The target was a bacterial glyoxalase-like domain protein, and the sequence used may represent one domain of it. The binding site combined a helical stretch with neighbouring strands and loops, and the binder was a helical miniprotein of 63 residues.

Target sequence: MTDGPTFRSNREVAIHVPDLERAEAFYVGVLACRVVSRSPDQLDLDTGQLRLYVNRDPGAPLGYIPSFDVADYAAARAHLERAGCETVPVEGHPGLVYFRDPYGFVFDIVERK

Starting binder sequence: GRKELVEFFLYILDNSGSVEEGFKIIREVIKESEEIREEFSDEELFEIVVEASGKYRREHYAN

Folding the sequences together gives this model.
Amino acid sequence: MTDGPTFRSNREVAIHVPDLERAEAFYVGVLACRVVSRSPDQLDLDTGQLRLYVNRDPGAPLGYIPSFDVADYAAARAHLERAGCETVPVEGHPGLVYFRDPYGFVFDIVERK
Amino acid sequence: GRKELVEFFLYILDNSGSVEEGFKIIREVIKESEEIREEFSDEELFEIVVEASGKYRREHYAN
Repeated sequence: MTDGPTFRSNREVAIHVPDLERAEAFYVGVLACRVVSRSPDQLDLDTGQLRLYVNRDPGAPLGYIPSFDVADYAAARAHLERAGCETVPVEGHPGLVYFRDPYGFVFDIVERK
Repeated sequence: GRKELVEFFLYILDNSGSVEEGFKIIREVIKESEEIREEFSDEELFEIVVEASGKYRREHYAN
């Protein structure tokens, strides 16, 4: 056990798609996920056990992006960078910064106290 | 035809209490109509729904 930050997985997953109408037709139309909210750039779905955020993004797909809660964002980010994780910027969404694990899988961290 | 079906699905979306209810009605219409399923493949029907959803979204931002 380390004295460093704690990373606690949460029920939030994000994906990035180029068009929300196709994503909506699939996730709501075919999979019947419940719609929590909608905007021009995001579809917010309750899939049962997971909250799925579908972000409109013309960039390349990033896969399913799990999220971890952290108590202190700056400390957690520093810890990840020391462990060798790179940041993953999101084209067209300058406020979004993800991280890449040692296998190349993308994930997010969210400050929750 | 296809254009008429797109407009019908859009009508359903416009006149439902929520987007998820609209899609539920669309699924039921497709399920219960042999005529629709005979005229259009599953892939064509999905694209018709995508087109209706796109028109609906251009009209509205949030549910």

The helical part of the site, from target Leu20 to Val30, mixed nonpolar residues with the charged Glu21, Arg22 and Glu24. Beside it lay strand residues Arg34, Val35, Arg38 and Ser39, and loop residues Ala32 and Pro40. The binder approached with its helices 2 and 4.

All structures and binding outcomes described here were computed, and none was measured. Each design was compared with the parent sequence, meaning the best design up to that point.

## Design 1: Glu20Asp

Binder Glu20, in helix 2, touched target Arg34 and Val35 and hydrogen-bonded to the Val35 backbone. Shortening it to aspartate was predicted to be neutral, and the parent sequence was retained. Asp20 no longer reached Arg34, and binder Phe23 lost contact with target Ala25. The contact and hydrogen bond with Val35 survived, suggesting that either acidic side chain could serve here.

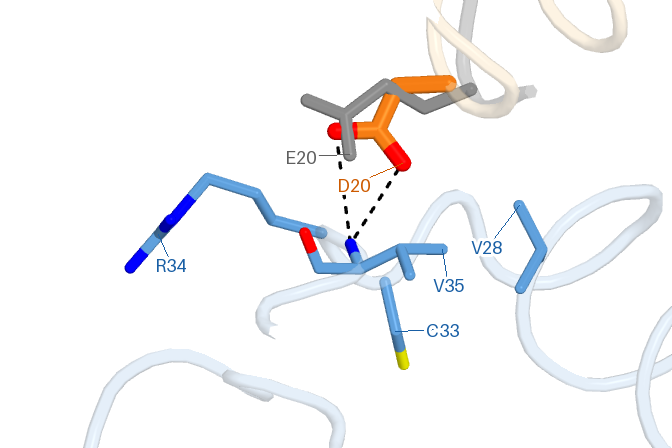
Binder Glu20Asp near target Arg34 and Val35, with the old side chain in gray, the new one in orange and target residues in blue. These views use one predicted model apiece and draw its polar contacts as dashes; a bond that most other predictions lack is treated as absent in the text.

## Design 2: Glu47Met

Methionine replaced binder Glu47, which formed a salt bridge from helix 4 to target Arg22. The design came out behind in the prediction and was dropped. It could not be placed reliably on the target, probably because methionine, although similar in length, had no charge to pair with the arginine.

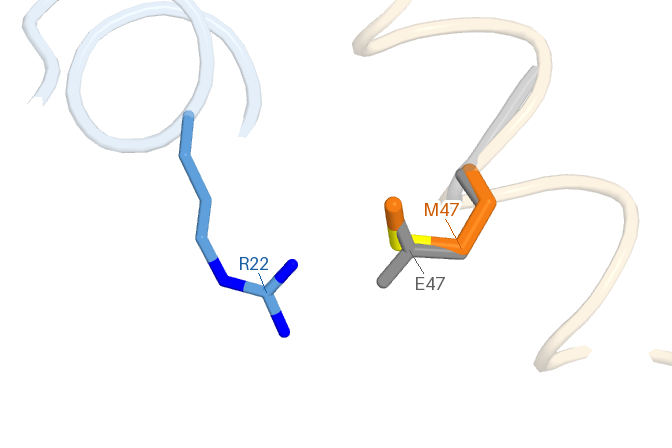
Binder Glu47Met with target Arg22.

## Design 3: Phe23Arg

Binder Phe23, in helix 2, lay against target Glu24, Ala25, Val28 and Gly29. Its replacement with arginine was predicted to be deleterious and was not kept. The model settled on no dependable binding arrangement. A flexible, charged chain presumably covered this largely nonpolar patch less well than a flat ring, despite the nearby glutamate.

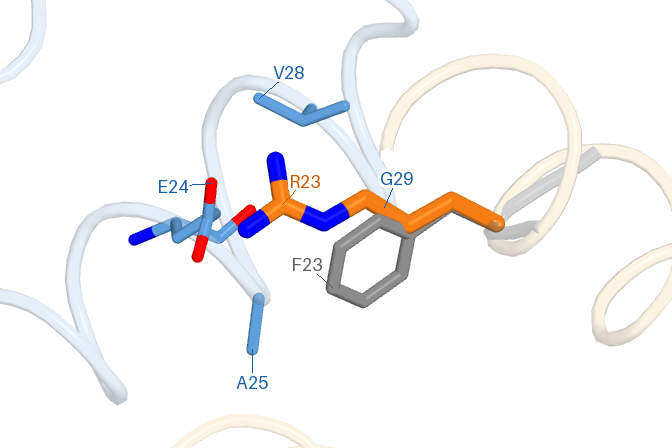
Binder Phe23Arg, overlaid on the parent pose, with target Glu24, Ala25, Val28 and Gly29.

## Design 4: Phe23Tyr

This edit added a hydroxyl to the same ring, beside target Glu24, Ala25, Val28 and Gly29. The design came out ahead in the prediction and became the parent sequence. Tyr23 gave up Ala25, kept the other contacts and hydrogen-bonded to Glu24, while binder Val19 gained contact with target Val35. Tyrosine appeared to suit the patch by combining aromatic coverage with a donor for the acid at its edge.

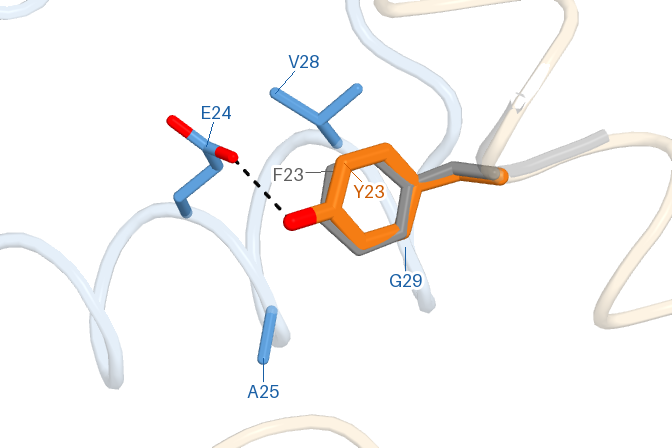
Binder Phe23Tyr with target Glu24, Ala25, Val28 and Gly29.

## Design 5: Val50Tyr

Binder Val50, in helix 4, rested against target Glu21, Arg22 and Ala25. With tyrosine in its place, the design fell far behind in the prediction and was discarded. Its position on the target was uncertain. The likely cause was crowding, since a large ring would be hard to fit where a compact side chain met the target helix.

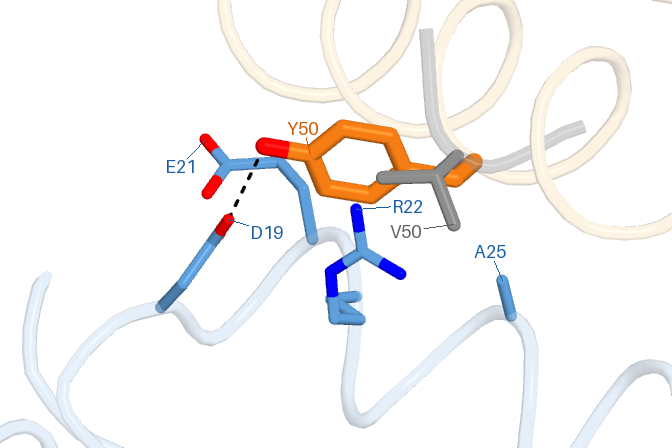
Binder Val50Tyr with target Asp19, Glu21, Arg22 and Ala25.

## Design 6: Phe46Met

Methionine was substituted for binder Phe46, a helix 4 residue that contacted target Arg22, Ala25, Phe26 and Val30. The edit was predicted to be strongly deleterious, so the parent sequence stood. No reliable complex emerged. Hydrophobicity alone seemed insufficient at a position where a broad, rigid ring had met target Phe26 and its neighbours.

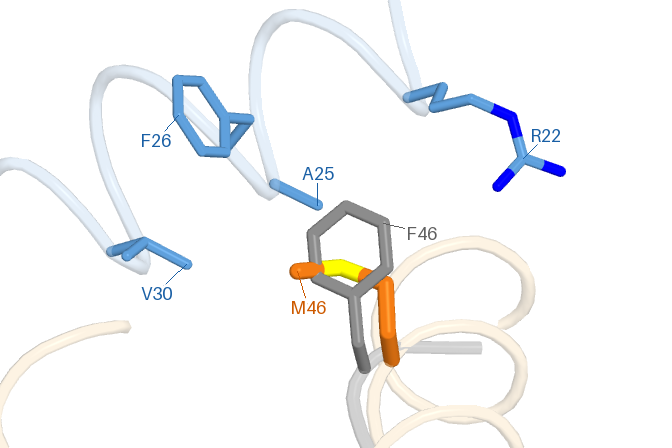
Binder Phe46Met with target Arg22, Ala25, Phe26 and Val30.

## Design 7: Glu20Trp, Tyr56Phe, Tyr61His and Asn63Ala

Binder Glu20 engaged target Arg34 and Val35, while Tyr56 and Tyr61, in helix 4, touched target Arg38 and Pro40, respectively. The terminal Asn63 had no persistent target contact. Together, the edits were predicted to be strongly deleterious, and none was adopted from this design. The binding geometry was left unresolved. Exchanging the hydrogen-bonding acid at position 20 for bulky tryptophan was one plausible cause, but the effects could not be separated.

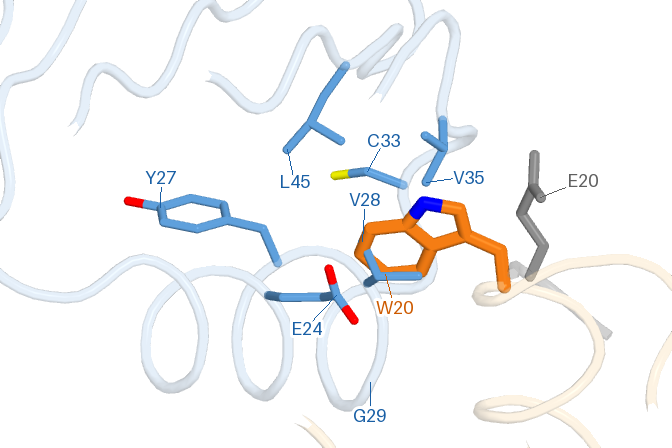
Binder Glu20Trp, overlaid on the parent pose, with nearby target residues including Tyr27, Val28, Cys33 and Val35.

## Design 8: Tyr56Phe

Here the only edit removed the hydroxyl from binder Tyr56, which lay against target Arg38. It was predicted to be beneficial and entered the parent sequence. Phe56 kept the Arg38 contact, suggesting that the ring was sufficient. Binder Tyr61 gained a hydrogen bond to the Arg38 backbone, while binder Ser53 lost one to target Glu24. This exchange did not clearly explain the gain.

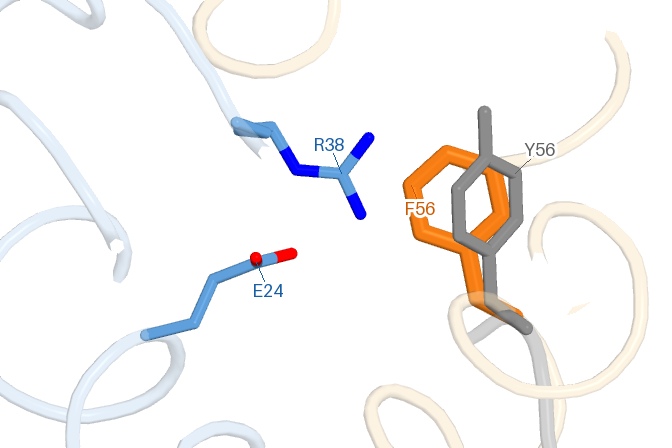
Binder Tyr56Phe with target Glu24 and Arg38.

## Design 9: Phe46Val

Binder Phe46, still in contact with target Arg22, Ala25, Phe26 and Val30, was changed to valine. The prediction put this design far behind, and it was set aside. The model could not dock it with confidence. Valine was probably too short to span the patch, which, with the methionine result, pointed to a need for the ring's size and shape.

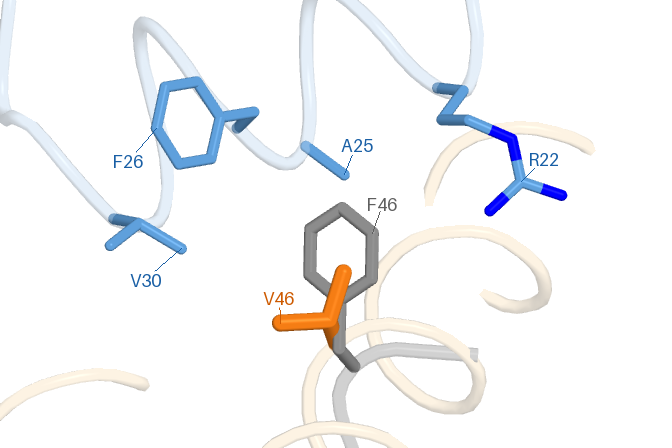
Binder Phe46Val with target Arg22, Ala25, Phe26 and Val30.

## Design 10: Tyr23Phe

Binder Tyr23, which hydrogen-bonded to target Glu24 and also touched Val28 and Gly29, was returned to phenylalanine. The reversal was predicted to be strongly deleterious, and tyrosine stayed. Phe23 touched the same residues but lacked the hydrogen bond. Elsewhere, binder Tyr61 lost its bond to the target Arg38 backbone, and binder Glu20 gained one to the Val35 backbone. Together with design 4, this supported a role for the hydroxyl at position 23.

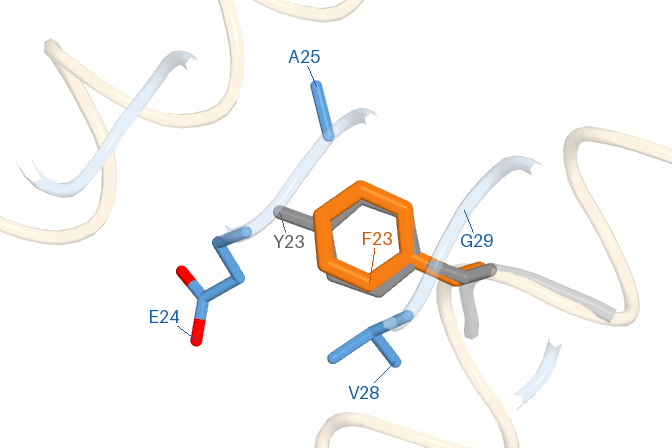
Binder Tyr23Phe with target Glu24, Ala25, Val28 and Gly29.

## Design 11: Val19Ile, Arg27Ser, Glu47Leu and Arg57Ser

In helix 2, binder Val19 touched target Val35 and Arg38, and Arg27 touched Ala32 and hydrogen-bonded to the backbone of Val28 and Gly29. In helix 4, Glu47 paired with target Arg22. Binder Arg57 contacted target Leu20 and Glu21, formed a salt bridge with Glu24 and hydrogen-bonded to the Ser39 backbone, although it lay near the like-charged Arg38.

The combination came out far behind in the prediction and was rejected. No well-defined complex was obtained. Removing salt bridges and backbone hydrogen bonds together offered a likely explanation, without implicating any single edit.

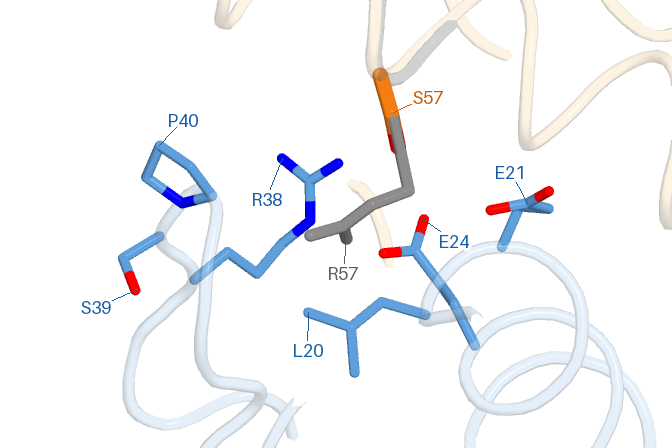
Binder Arg57Ser, overlaid on the parent pose, with target Leu20, Glu21, Glu24, Arg38, Ser39 and Pro40.

## Design 12: Tyr23Met, Val50Lys, Ser53Arg and Phe56Ala

Binder Tyr23 met target Glu24, Val28 and Gly29, and Val50 met Glu21, Arg22 and Ala25. Further along helix 4, Ser53 hydrogen-bonded to the target Glu21 backbone, and Phe56 touched Arg38. This set was predicted to be strongly deleterious and went no further. The binder's placement was unreliable. The loss of aromatic rings and the introduction of long, charged chains at close contacts could each have contributed.

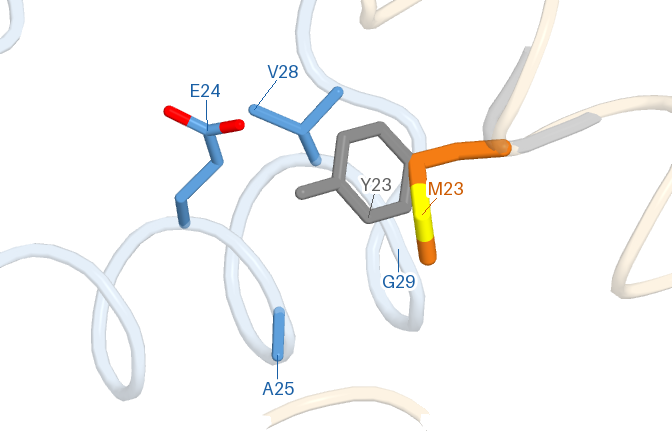
Binder Tyr23Met, overlaid on the parent pose, with target Glu24, Ala25, Val28 and Gly29.

## Design 13: Tyr23Leu

Leucine replaced binder Tyr23, the residue that covered target Val28 and Gly29 and bonded to Glu24. The design came out far behind in the prediction, leaving the parent sequence unchanged. Its binding mode remained uncertain. Leucine offered neither a flat ring nor a hydroxyl, consistent with a preference for both at this position.

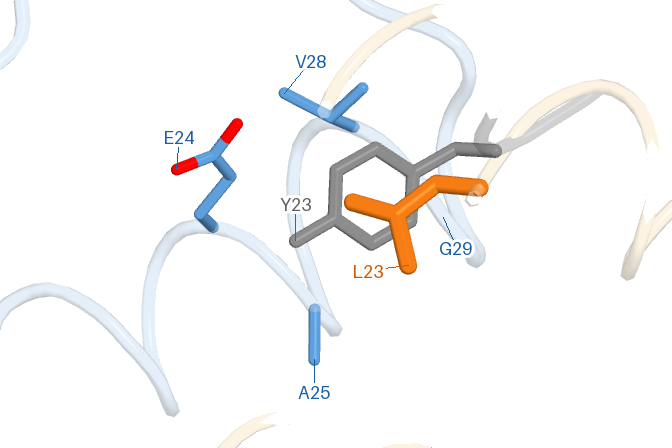
Binder Tyr23Leu with target Glu24, Ala25, Val28 and Gly29.

## Design 14: Tyr61Leu

Leucine replaced binder Tyr61, which touched target Arg38, Ser39 and Pro40 and hydrogen-bonded to the Arg38 backbone. The prediction placed this design ahead, and it became the parent sequence. Leu61 kept contact with Arg38 and Ser39 but lost Pro40 and the hydrogen bond. Binder Glu20 regained contact with target Arg34 and Val35, including the backbone bond. The smaller residue may have let the binder settle better along the strand.

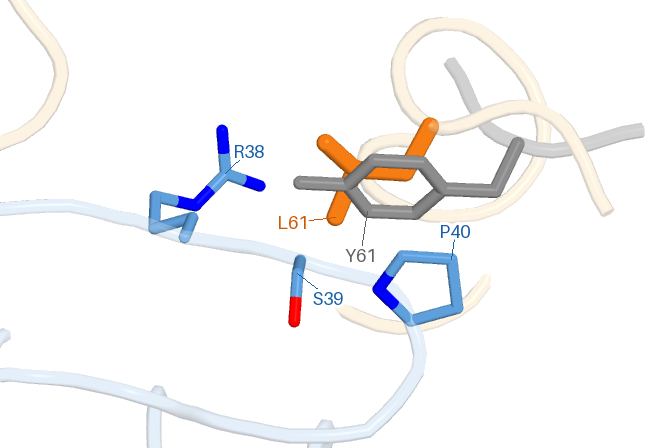
Binder Tyr61Leu with target Arg38, Ser39 and Pro40.

## Design 15: Glu20Leu, Arg27Lys, Phe46Leu and Ala62Lys

Binder Glu20 bonded to the backbone of target Val35, and Arg27 to that of Val28 and Gly29. Phe46 occupied the patch around target Phe26, whereas Ala62, in the terminal loop, made no lasting contact. The edits were jointly predicted to be strongly deleterious and were discarded. The model gave no trustworthy arrangement of the chains. Losing the Phe46 ring fitted earlier results, but the changes at positions 20 and 27 could also have disrupted hydrogen bonding.

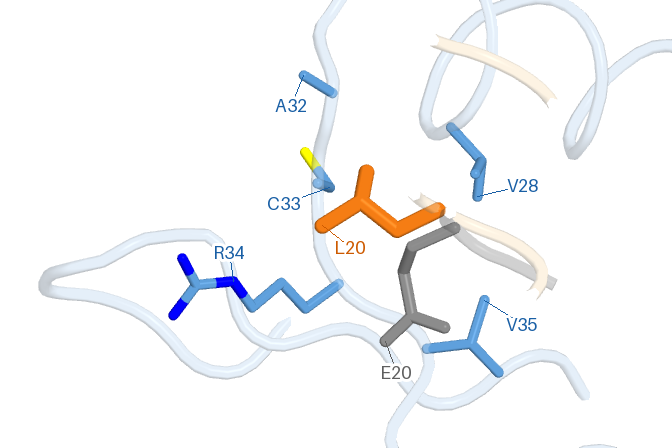
Binder Glu20Leu with target Val28, Ala32, Cys33, Arg34 and Val35.

## Design 16: Glu20Val

Binder Glu20, which touched target Arg34 and bonded to the Val35 backbone, was changed to valine alone. A strongly deleterious effect was predicted, and the edit was not kept. The complex could not be modelled with confidence. Unlike aspartate, valine had no side-chain group able to accept a hydrogen bond, and its branched shape may also have suited the helix poorly.

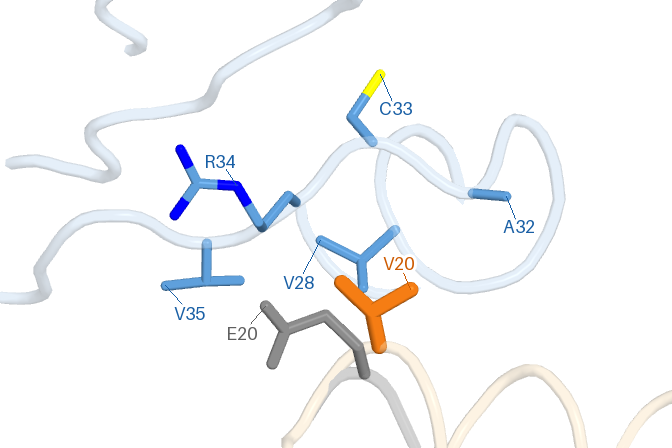
Binder Glu20Val with target Val28, Ala32, Cys33, Arg34 and Val35.

## Design 17: Glu20Asp, Ser53Ala, Glu59Lys and Ala62Glu

Binder Glu20 engaged target Arg34 and Val35, and Ser53 touched target Glu21 and bonded to its backbone. Glu59, in helix 4, and Ala62 had no stable target contacts. The design came out ahead in the prediction, and all four edits entered the parent sequence.

Asp20 preserved the glutamate's interactions, Ala53 touched Glu21 without the hydrogen bond, and Lys59 and Glu62 made no sustained contact. The contacts therefore did not explain the gain. Alanine may have stabilized helix 4, but no edit could be credited individually, and Glu20Asp alone had been predicted to be neutral in the starting sequence.

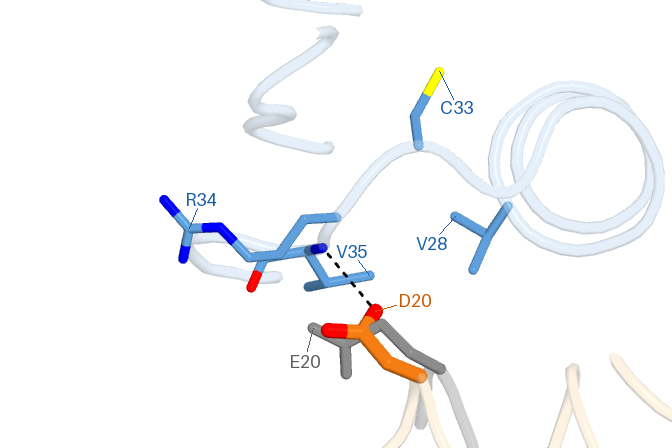
Binder Glu20Asp with target Val28, Cys33, Arg34 and Val35.

## Design 18: Arg27His

Histidine replaced binder Arg27, which touched target Gly29 and Ala32 and hydrogen-bonded to the backbone of Val28 and Gly29. The edit was predicted to be deleterious, and arginine was retained. His27 kept the Gly29 contact and bond but lost those with Val28 and Ala32. It probably lacked arginine's reach and ability to donate to neighbouring carbonyls simultaneously.

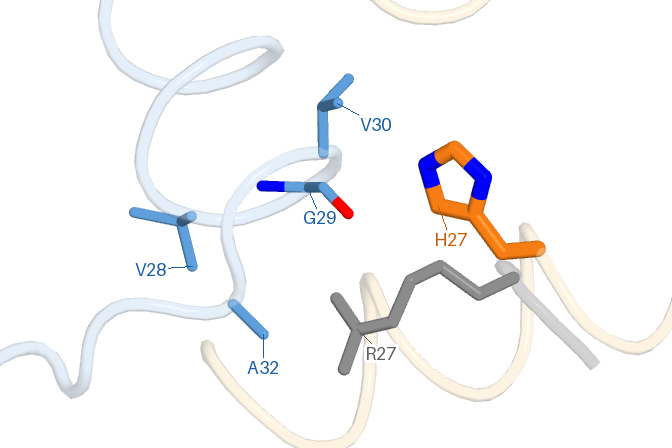
Binder Arg27His with target Val28, Gly29, Val30 and Ala32.

## The resulting binder

Design 17 was the best overall. It came out far ahead of the starting binder in the prediction, with a confidently modelled interface, and carried Glu20Asp, Phe23Tyr, Ser53Ala, Tyr56Phe, Glu59Lys, Tyr61Leu and Ala62Glu.

Final binder sequence: GRKELVEFFLYILDNSGSVDEGYKIIREVIKESEEIREEFSDEELFEIVVEAAGKFRRKHLEN

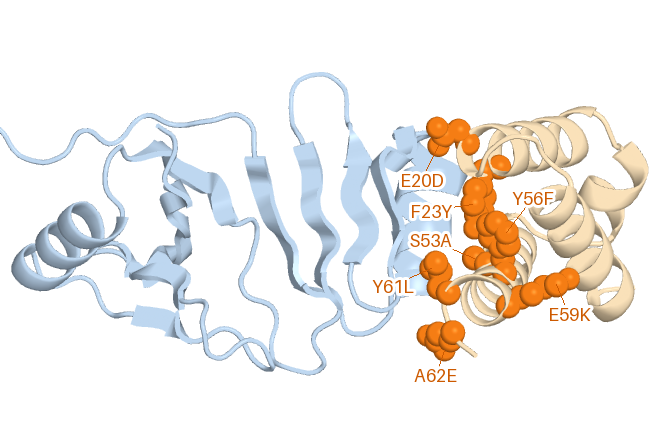
The final complex, with the target in pale blue, the binder in pale orange and side chains that differ from the start as orange spheres.

## What the target favored

Against the target helix, the predictions favored binder Tyr23, with its ring over Val28 and Gly29 and its hydroxyl available to Glu24, and binder Phe46 beside Phe26 and Val30. Compact binder residues at positions 49, 50 and 53 completed this surface, although only position 50 was tested alone.

Around that core, the predictions favored glutamate or aspartate at binder position 20 for the Val35 backbone, Arg27 for the Val28 and Gly29 backbone, and Glu47 opposite target Arg22. Binder Arg57 paired with target Glu24 and Val19 met Val35 and Arg38, but neither was edited in isolation. Beside target Arg38, Phe56 and Leu61 were each preferred to tyrosine.

The changes to avoid, according to the predictions, were replacing the rings at binder positions 23 and 46 with nonaromatic side chains, removing the Tyr23 hydroxyl, placing a bulky ring at position 50, shortening Arg27, and exchanging the acids at positions 20 and 47 for nonpolar residues.